# Minibinder design review: a Roseobacteraceae GNAT acetyltransferase

The target is an acetyltransferase (GNAT) domain-containing protein from Roseobacteraceae, possibly one domain of the full protein.

Target sequence: MTPERLTQADDATLQALSDLCMRSKAYWGYDTDFMEACRDVLRITQAHLAQLIAVIRDGAGFAGIAVVDVSGPQADLDKLFVCPDHMGRSIGTALIHWAKTEARQAGHAKMLIESDPAAAPFYQKHGAIQIGEAPSEAIPGRFLPLLEMPTDAP

Starting binder sequence: LLEEYRRLDPVARRKLRILWFLYTRARREGDAEDAEEFRRHLEAIVARHNLDEREFFRRFGELVFGYR

Predicted complex (target, then binder):
């Protein structure tokens, strides 16, 4: 399955992608109150279409999404989520390779990733190094690993 | 400032948080050229969303990152 650029989306598509992000996050066992606190942060909105978005489709639905912002002084992986039903099909690897390629093509040697703790090993397997922590916007007092990934190799 | 920040779209909020981290790190490490570049990006977003620039640089770290 190959990442496909998404440059336009109607509200129904944005909602489906937002639901995908919620389902993917919930897979790690977070309770309902935690997931509701994350909903706004996990939303895919029209504003994200100004960034680079790729999806992997599965029939009428989506198996994964990645959003990368290359417009700033350093690339930033805003979102990377895989539908729980596809966790064993290397969709995450395809999406991170796409994101690194886009960041490199835009002239960025490094990409920032604010990672869920459960996902940090995946990014580290792909070359990321933890450079600090950032406060969670969704959960007061929670800090998330802040990683930096080179873009010059898969 | 905090309520205005919270009403921004998620993209704008994330850009401000990431740039603030980069800006403060560059300042702390003495990388003046990088710090100025990150500050210019912050100023552009602050202006685009009609946030008070003086208040932003004075209080954003305390209000959003929780440090003084």
């Amino acid at each position: 399955m190959t990442p496909e650029r998404l440059t336009q989306a109607d509200d129904a598509t944005l909602q489906a992608l937002s639901d995908l992000c919620m389902r993917s996050k919930a897979y790690w066992g977070y309770d309902t109150d935690f997931m509701e606190a994350c909903r706004d942060v996990l939303r895919i909105t029209q504003a994200h279409l100004a960034q680079l978005i790729a999806v992997i489709r599965d029939g009428a639905g989506f198996a994964g999404i990645a959003v990368v912002d290359v417009s700033g002084p350093q690339a930033d992986l805003d979102k990377l989520f895989v539908c729980p039903d596809h966790m064993g099909r290397s969709i995450g690897t395809a999406l991170i390779h796409w994101a690194k390629t886009e960041a490199r093509q835009a002239g960025h040697a490094k990409m920032l990733i604010e990672s869920d703790p459960a996902a940090a090993p995946f990014y580290q397997k792909h070359g990321a190094i933890q450079i600090g922590e950032a406060p969670s916007e969704a959960i007061p007092g929670r800090f998330l690993p802040l990683l930096e990934m080179p873009t010059d190799a898969p | 400032l905090l309520e205005e920040y919270r009403r921004l779209d998620p993209v704008a909020r994330r850009k401000l948080r990431i740039l603030w981290f980069l800006y403060t790190r560059a300042r702390r490490e003495g990388d003046a050229e990088d710090a100025e570049e990150f500050r210019r990006h912050l100023e552009a977003i602050v202006a685009r969303h009609n946030l008070d620039e003086r208040e932003f640089f004075r209080r954003f770290g305390e209000l959003v990152f929780g440090y003084r």

All structures and binding effects described here are model predictions, not experimental measurements.

## 1. R13E

R13E underperforms the starting design in silico. In binder helix 2, R13 forms salt bridges with target D40 and E137, whereas glutamate only grazes E137. Binder Y5 also loses its hydrogen bond to E137, and binder E37 and F65 lose their target contacts. Placing a negative charge beside acidic residues is the likely cause, and R13 stays.

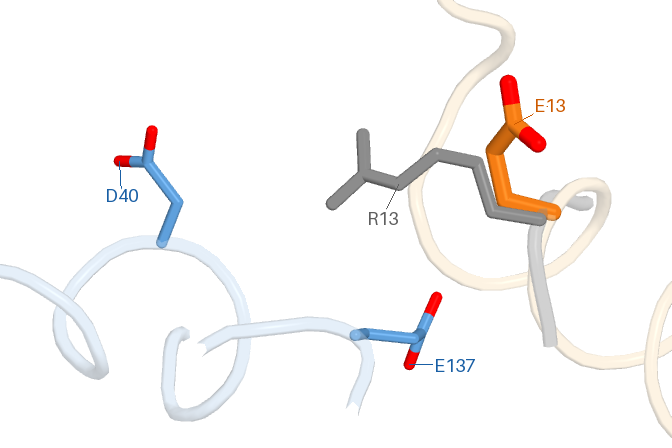
R13E near target D40 and E137, with the old side chain in gray, the new one in orange and target residues in blue. In every panel, a dashed line is a polar contact in that particular model; the text counts only contacts that most of the models share.

## 2. V11P

V11P is predicted to be tolerated, with no gain. Proline rests against target A47 and H48 as valine does, although binder E37 slips off target P73. The position lies in the first turn of helix 2, where proline's missing backbone NH probably costs little. The running best keeps valine.

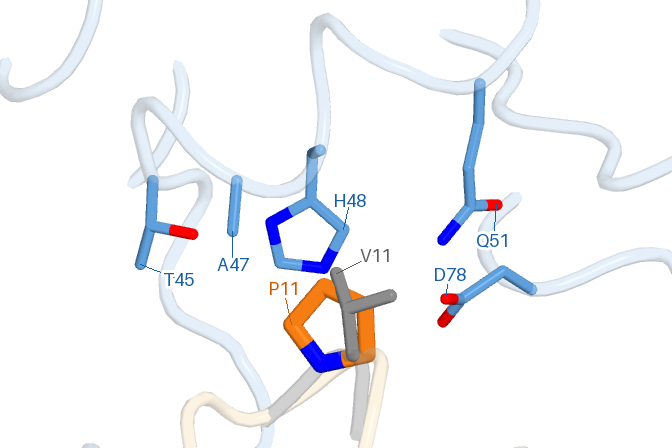
V11P beside target A47, H48 and Q51.

## 3. R14F

With R14F, the design is expected to be a far weaker binder. R14, in helix 2, forms salt bridges with target D76, D78 and E114 and hydrogen-bonds to the backbone of L77. Phenylalanine can do neither, and the model no longer places the binder reliably. This acidic patch appears to need a positive, hydrogen-bonding partner, so the mutation is dropped.

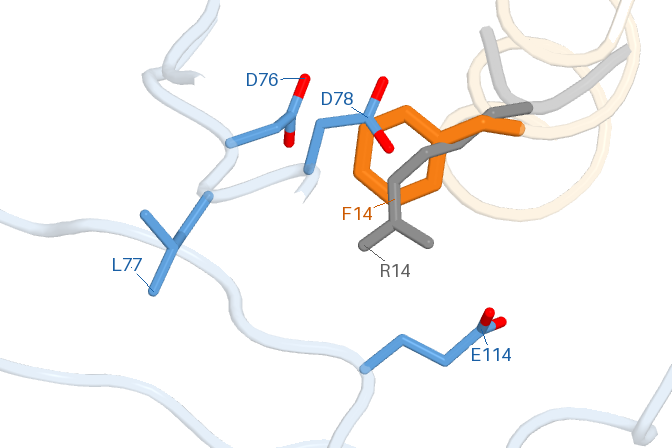
R14F at target D76, L77, D78 and E114.

## 4. V11M + H41F

V11M + H41F ranks about level with the running best. Methionine keeps the contacts with target A47 and H48 and extends to Q51. In binder helix 3, phenylalanine covers target G72 as well as the P73 that histidine touches. The wider coverage brings no net benefit, and neither mutation is kept.

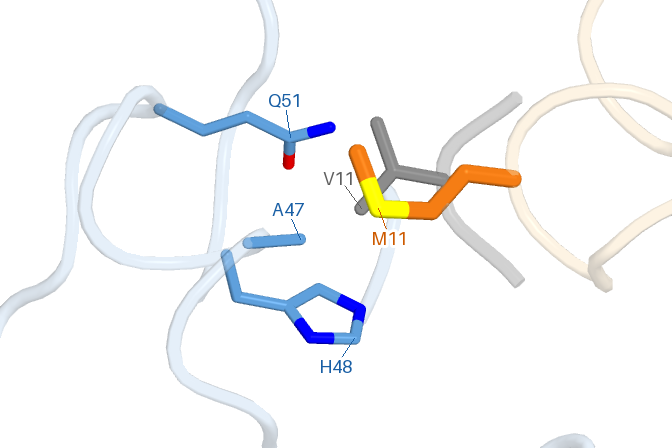
V11M with target A47, H48 and Q51.

## 5. L22M

L22M is predicted to be neutral. This helix 2 residue still meets target L112 and now reaches Q74, while binder I18 also settles against L112. Binder R14 loses its salt bridge to target E114, so gains and losses may cancel. L22 remains.

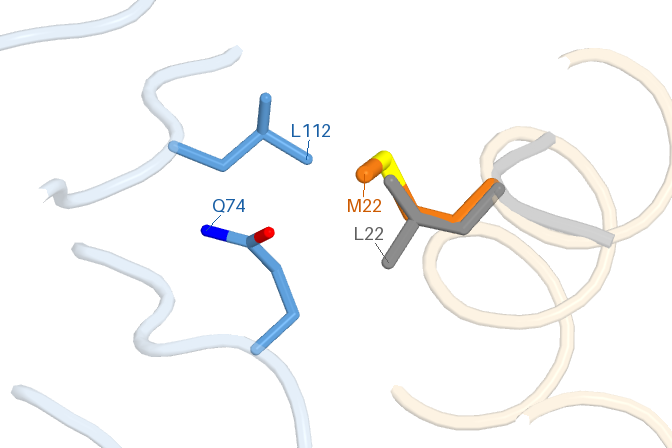
L22M near target Q74 and L112.

## 6. H41L

H41L performs much like the running best in silico. Leucine takes over histidine's contact with target P73, suggesting that the proline ring needs only a surface to lie against. Binder L22 shifts from target L112 to P73, and binder R14 loses its salt bridge to D78 without evident cost. The mutation is not adopted.

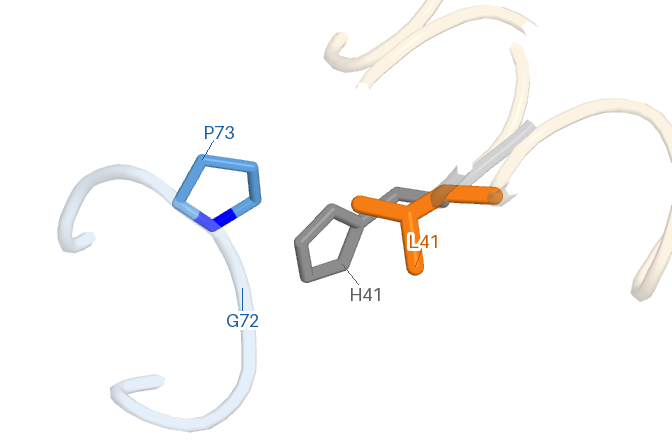
H41L beside target G72 and P73.

## 7. I18L

I18L leaves the ranking essentially unchanged. In helix 2, isoleucine only brushes target D76, L112 and E114, and leucine is similarly loose against D76 and L146. Moving the branch point of a nonpolar side chain seems to offer these partly acidic surroundings nothing new. The running best is unchanged.

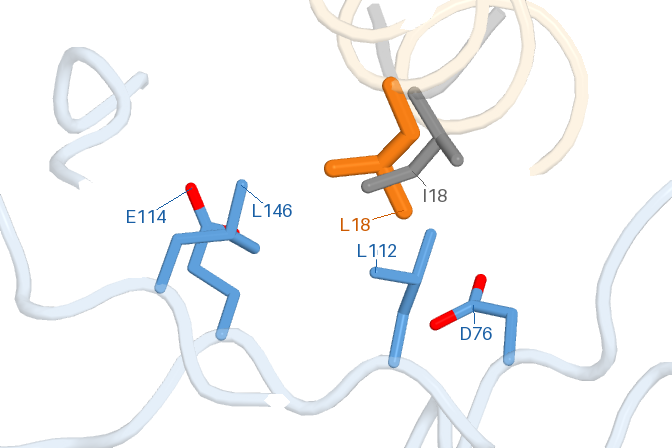
I18L among target D76, L112, E114 and L146.

## 8. R17N

R17N is predicted to be tolerated, though not advantageous. R17, in helix 2, forms a salt bridge with target E114, hydrogen-bonds to the P135 backbone and lies against E137. Asparagine gives up the salt bridge but keeps the hydrogen bond and sits against P135.

Nearby, binder P10 gains contact with target D40 and V41, and binder R13 trades its D40 salt bridge for a hydrogen bond to the E137 backbone. These shifts may compensate, but arginine is retained.

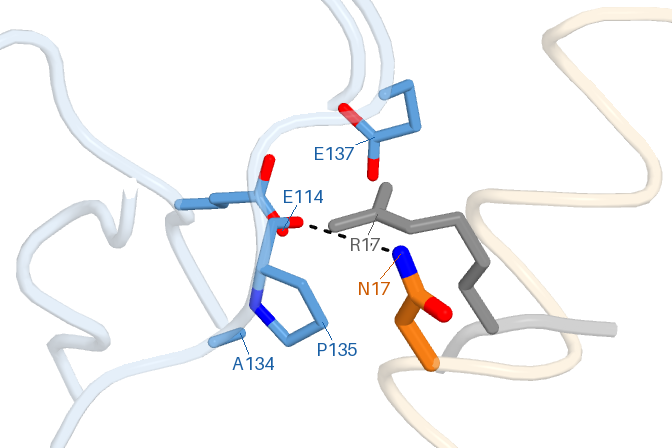
R17N near target E114, P135 and E137.

## 9. P10V

P10V ranks about the same as the running best. At the start of helix 2, proline touches target T45, while valine touches V41 instead. One small contact replaces another, which may explain the flat result, and proline stays.

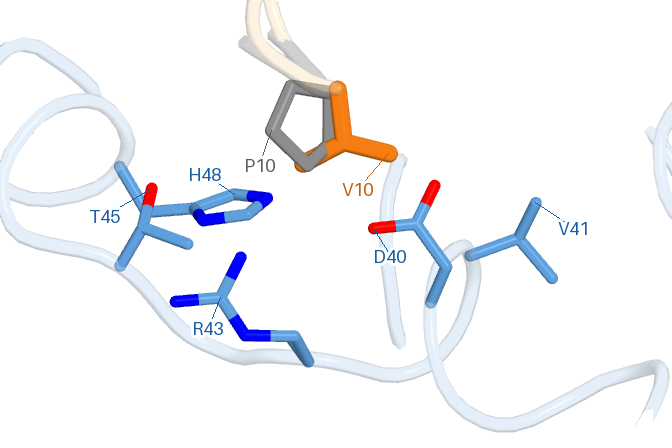
P10V near target D40, V41 and T45.

## 10. R17Q

R17Q is expected to give a weaker binder. Glutamine loses the salt bridge to target E114, keeps the hydrogen bond to the P135 backbone and adds one to E137. Asparagine loses the same charge without penalty, so charge alone cannot account for this, and the contacts do not explain the difference. The mutation is discarded.

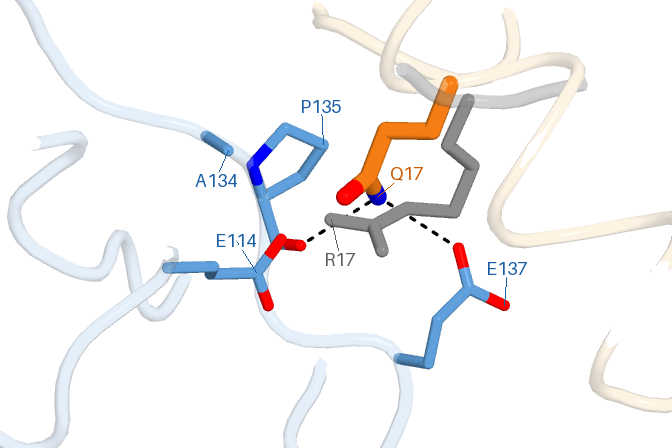
R17Q near target E114, P135 and E137.

## 11. K15N + F65M

K15N + F65M ranks worse than the running best. In helix 2, K15 forms a salt bridge with target D69 and a hydrogen bond to S71, while asparagine hardly reaches D69. In helix 4, methionine preserves phenylalanine's contact with target P135. The lost lysine interactions are a plausible cause, but the mutations are not tested separately. Both are left behind.

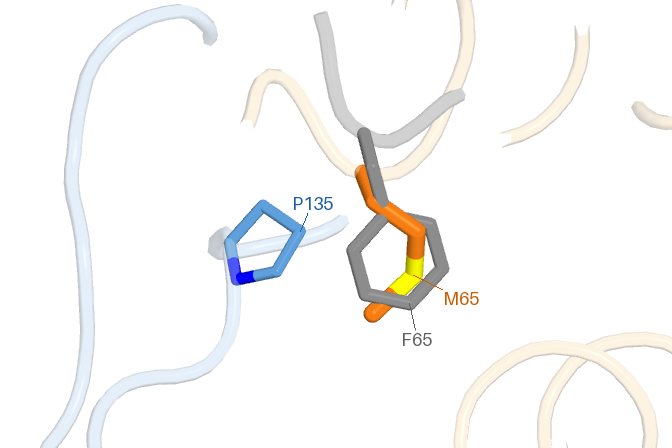
F65M beside target P135.

## 12. D9S

D9S is predicted to be damaging. D9, in the loop before helix 2, leans on target A47, whereas serine makes no lasting contact. Binder R17 also loses its hydrogen bond to the target P135 backbone. Aspartate often stabilizes the start of a helix and may help position this one, although serine can cap helices too. D9 stays.

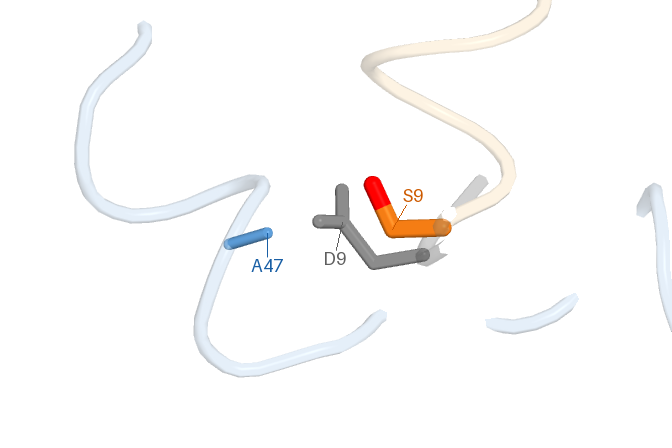
D9S next to target A47.

## 13. F65W

F65W outperforms the running best in silico. Phenylalanine contacts only target P135, while tryptophan spans both A134 and P135. Its larger ring system probably buries more of this strand, whose small nonpolar side chains suit a flat aromatic face. This design becomes the running best.

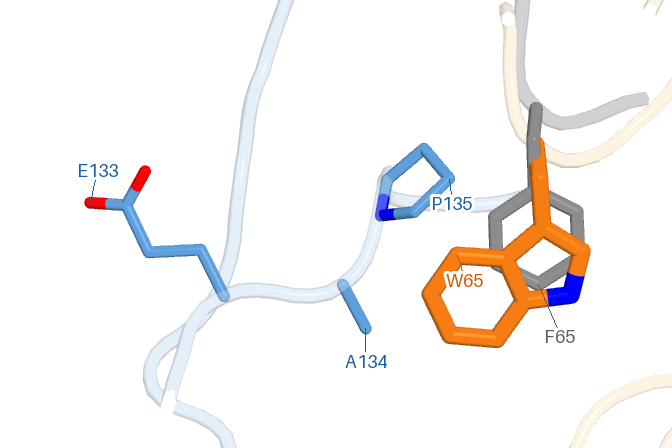
F65W against target E133, A134 and P135.

## 14. A44G

A44G, made on the F65W design, is predicted to make little difference. Neither alanine nor glycine at this helix 3 position has a persistent target contact. Glycine generally destabilizes helices, but no penalty shows here. Alanine is retained.

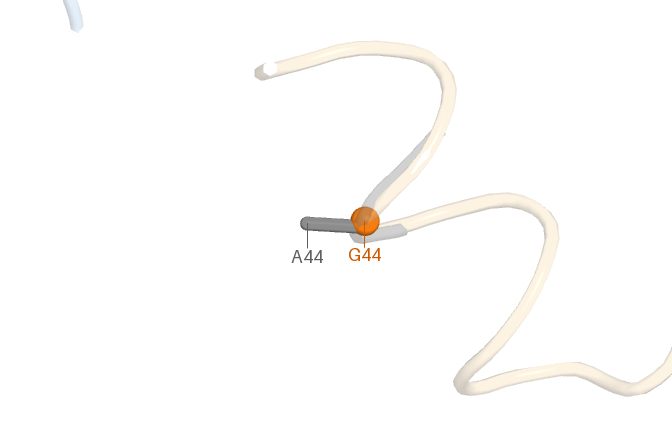
A44G, with no target residue close enough to be drawn.

## 15. I18H

I18H is predicted to be advantageous. In the running best, isoleucine simply lies against target D76. Histidine hydrogen-bonds to both D76 and E114 and also fits against L112. Its polar ring appears to satisfy carboxylates that neither isoleucine nor leucine can.

Binder R17 gains a salt bridge to target E137 while losing its hydrogen bond to the P135 backbone, and binder K15 loses its bond to target S71. Those hydrogen bonds therefore seem dispensable here. I18H joins F65W in the running best.

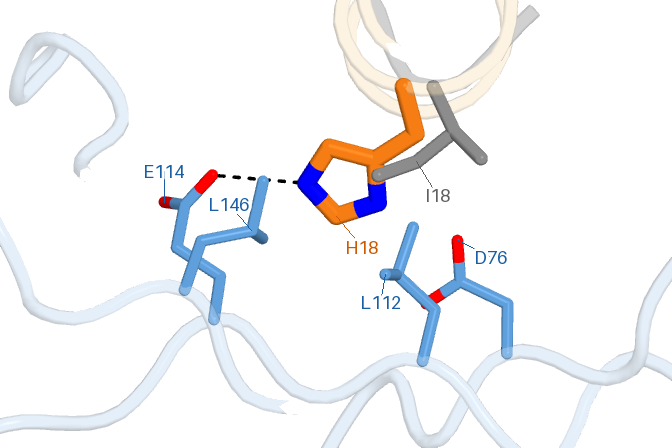
I18H among target D76, L112, E114 and L146.

## 16. P10L + V11L

P10L + V11L ranks better than the running best. P10 now only skims target D40, whereas leucine fits against D40, V41 and E137. L11 keeps valine's contacts with target A47 and H48. Binder Y5 loses its hydrogen bond to E137, and binder R13 its salt bridge to D40.

Fuller nonpolar packing probably outweighs those losses. The new contacts belong to L10, but neither mutation is tested alone, so the credit goes to the pair. Both are carried forward.

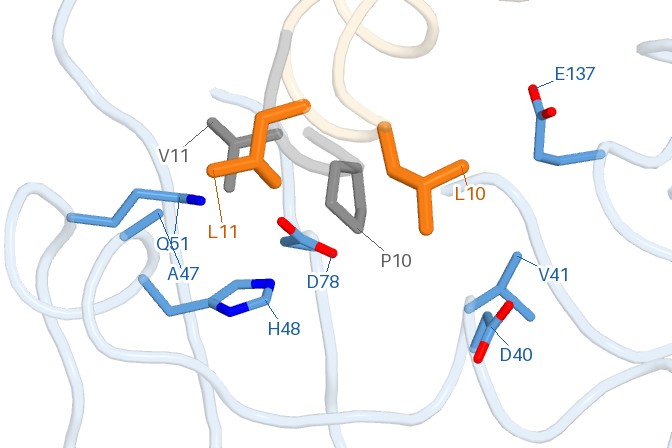
P10L + V11L near target D40, V41, A47, H48 and E137.

## 17. H41Y

H41Y performs on a par with the running best in silico. Tyrosine adds target G72 to the existing P73 contact, as phenylalanine does in design 4. Extra coverage of this loop again brings no net gain, and histidine stays.

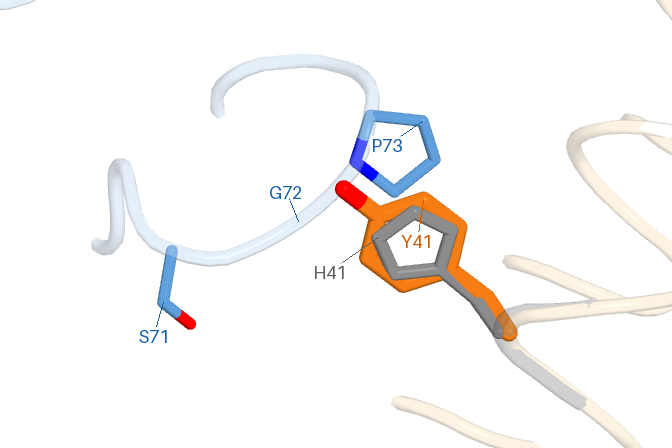
H41Y beside target S71, G72 and P73.

## The best design

Design 16 is the best overall, carrying P10L + V11L + I18H + F65W. It ranks far better than the starting design, and its interface is predicted with confidence.

Final binder sequence: LLEEYRRLDLLARRKLRHLWFLYTRARREGDAEDAEEFRRHLEAIVARHNLDEREFFRRFGELVWGYR

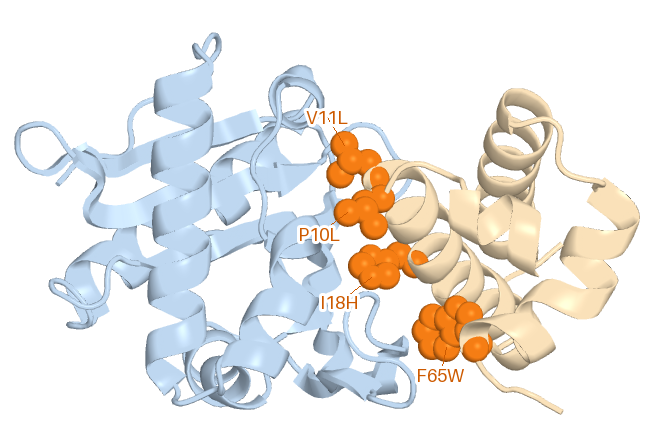
The final complex, with the target in pale blue, the binder in pale orange and side chains that differ from the start as orange spheres.

## What this target wants from a binder

The predictions favor a helix 2 that presents positive charges and hydrogen-bond donors to the target's acidic residues. Binder R14 appears central, pairing with target D76 and D78 and the L77 backbone. Beside it, histidine at binder position 18 bonds to D76 and E114 and is preferred to an aliphatic residue. Binder R13 pairs with E137, K15 with D69, and R17 with E114 and E137. Binder R25 reaches target E148, although it also lies near the like-charged K110.

Around this polar center, the predictions favor substantial nonpolar side chains: leucines together at binder positions 10 and 11 against target V41, A47 and H48, and tryptophan at 65 across target E133 to P135. Binder F21 covers target I131 and L146, while binder L19 and F38 meet P73, though these three are never varied. Position 41 accepts several side chains with no evident benefit.

The changes to avoid, according to the predictions, are above all phenylalanine at binder position 14, then an acidic residue at 13, glutamine at 17, serine at 9, and K15N + F65M together.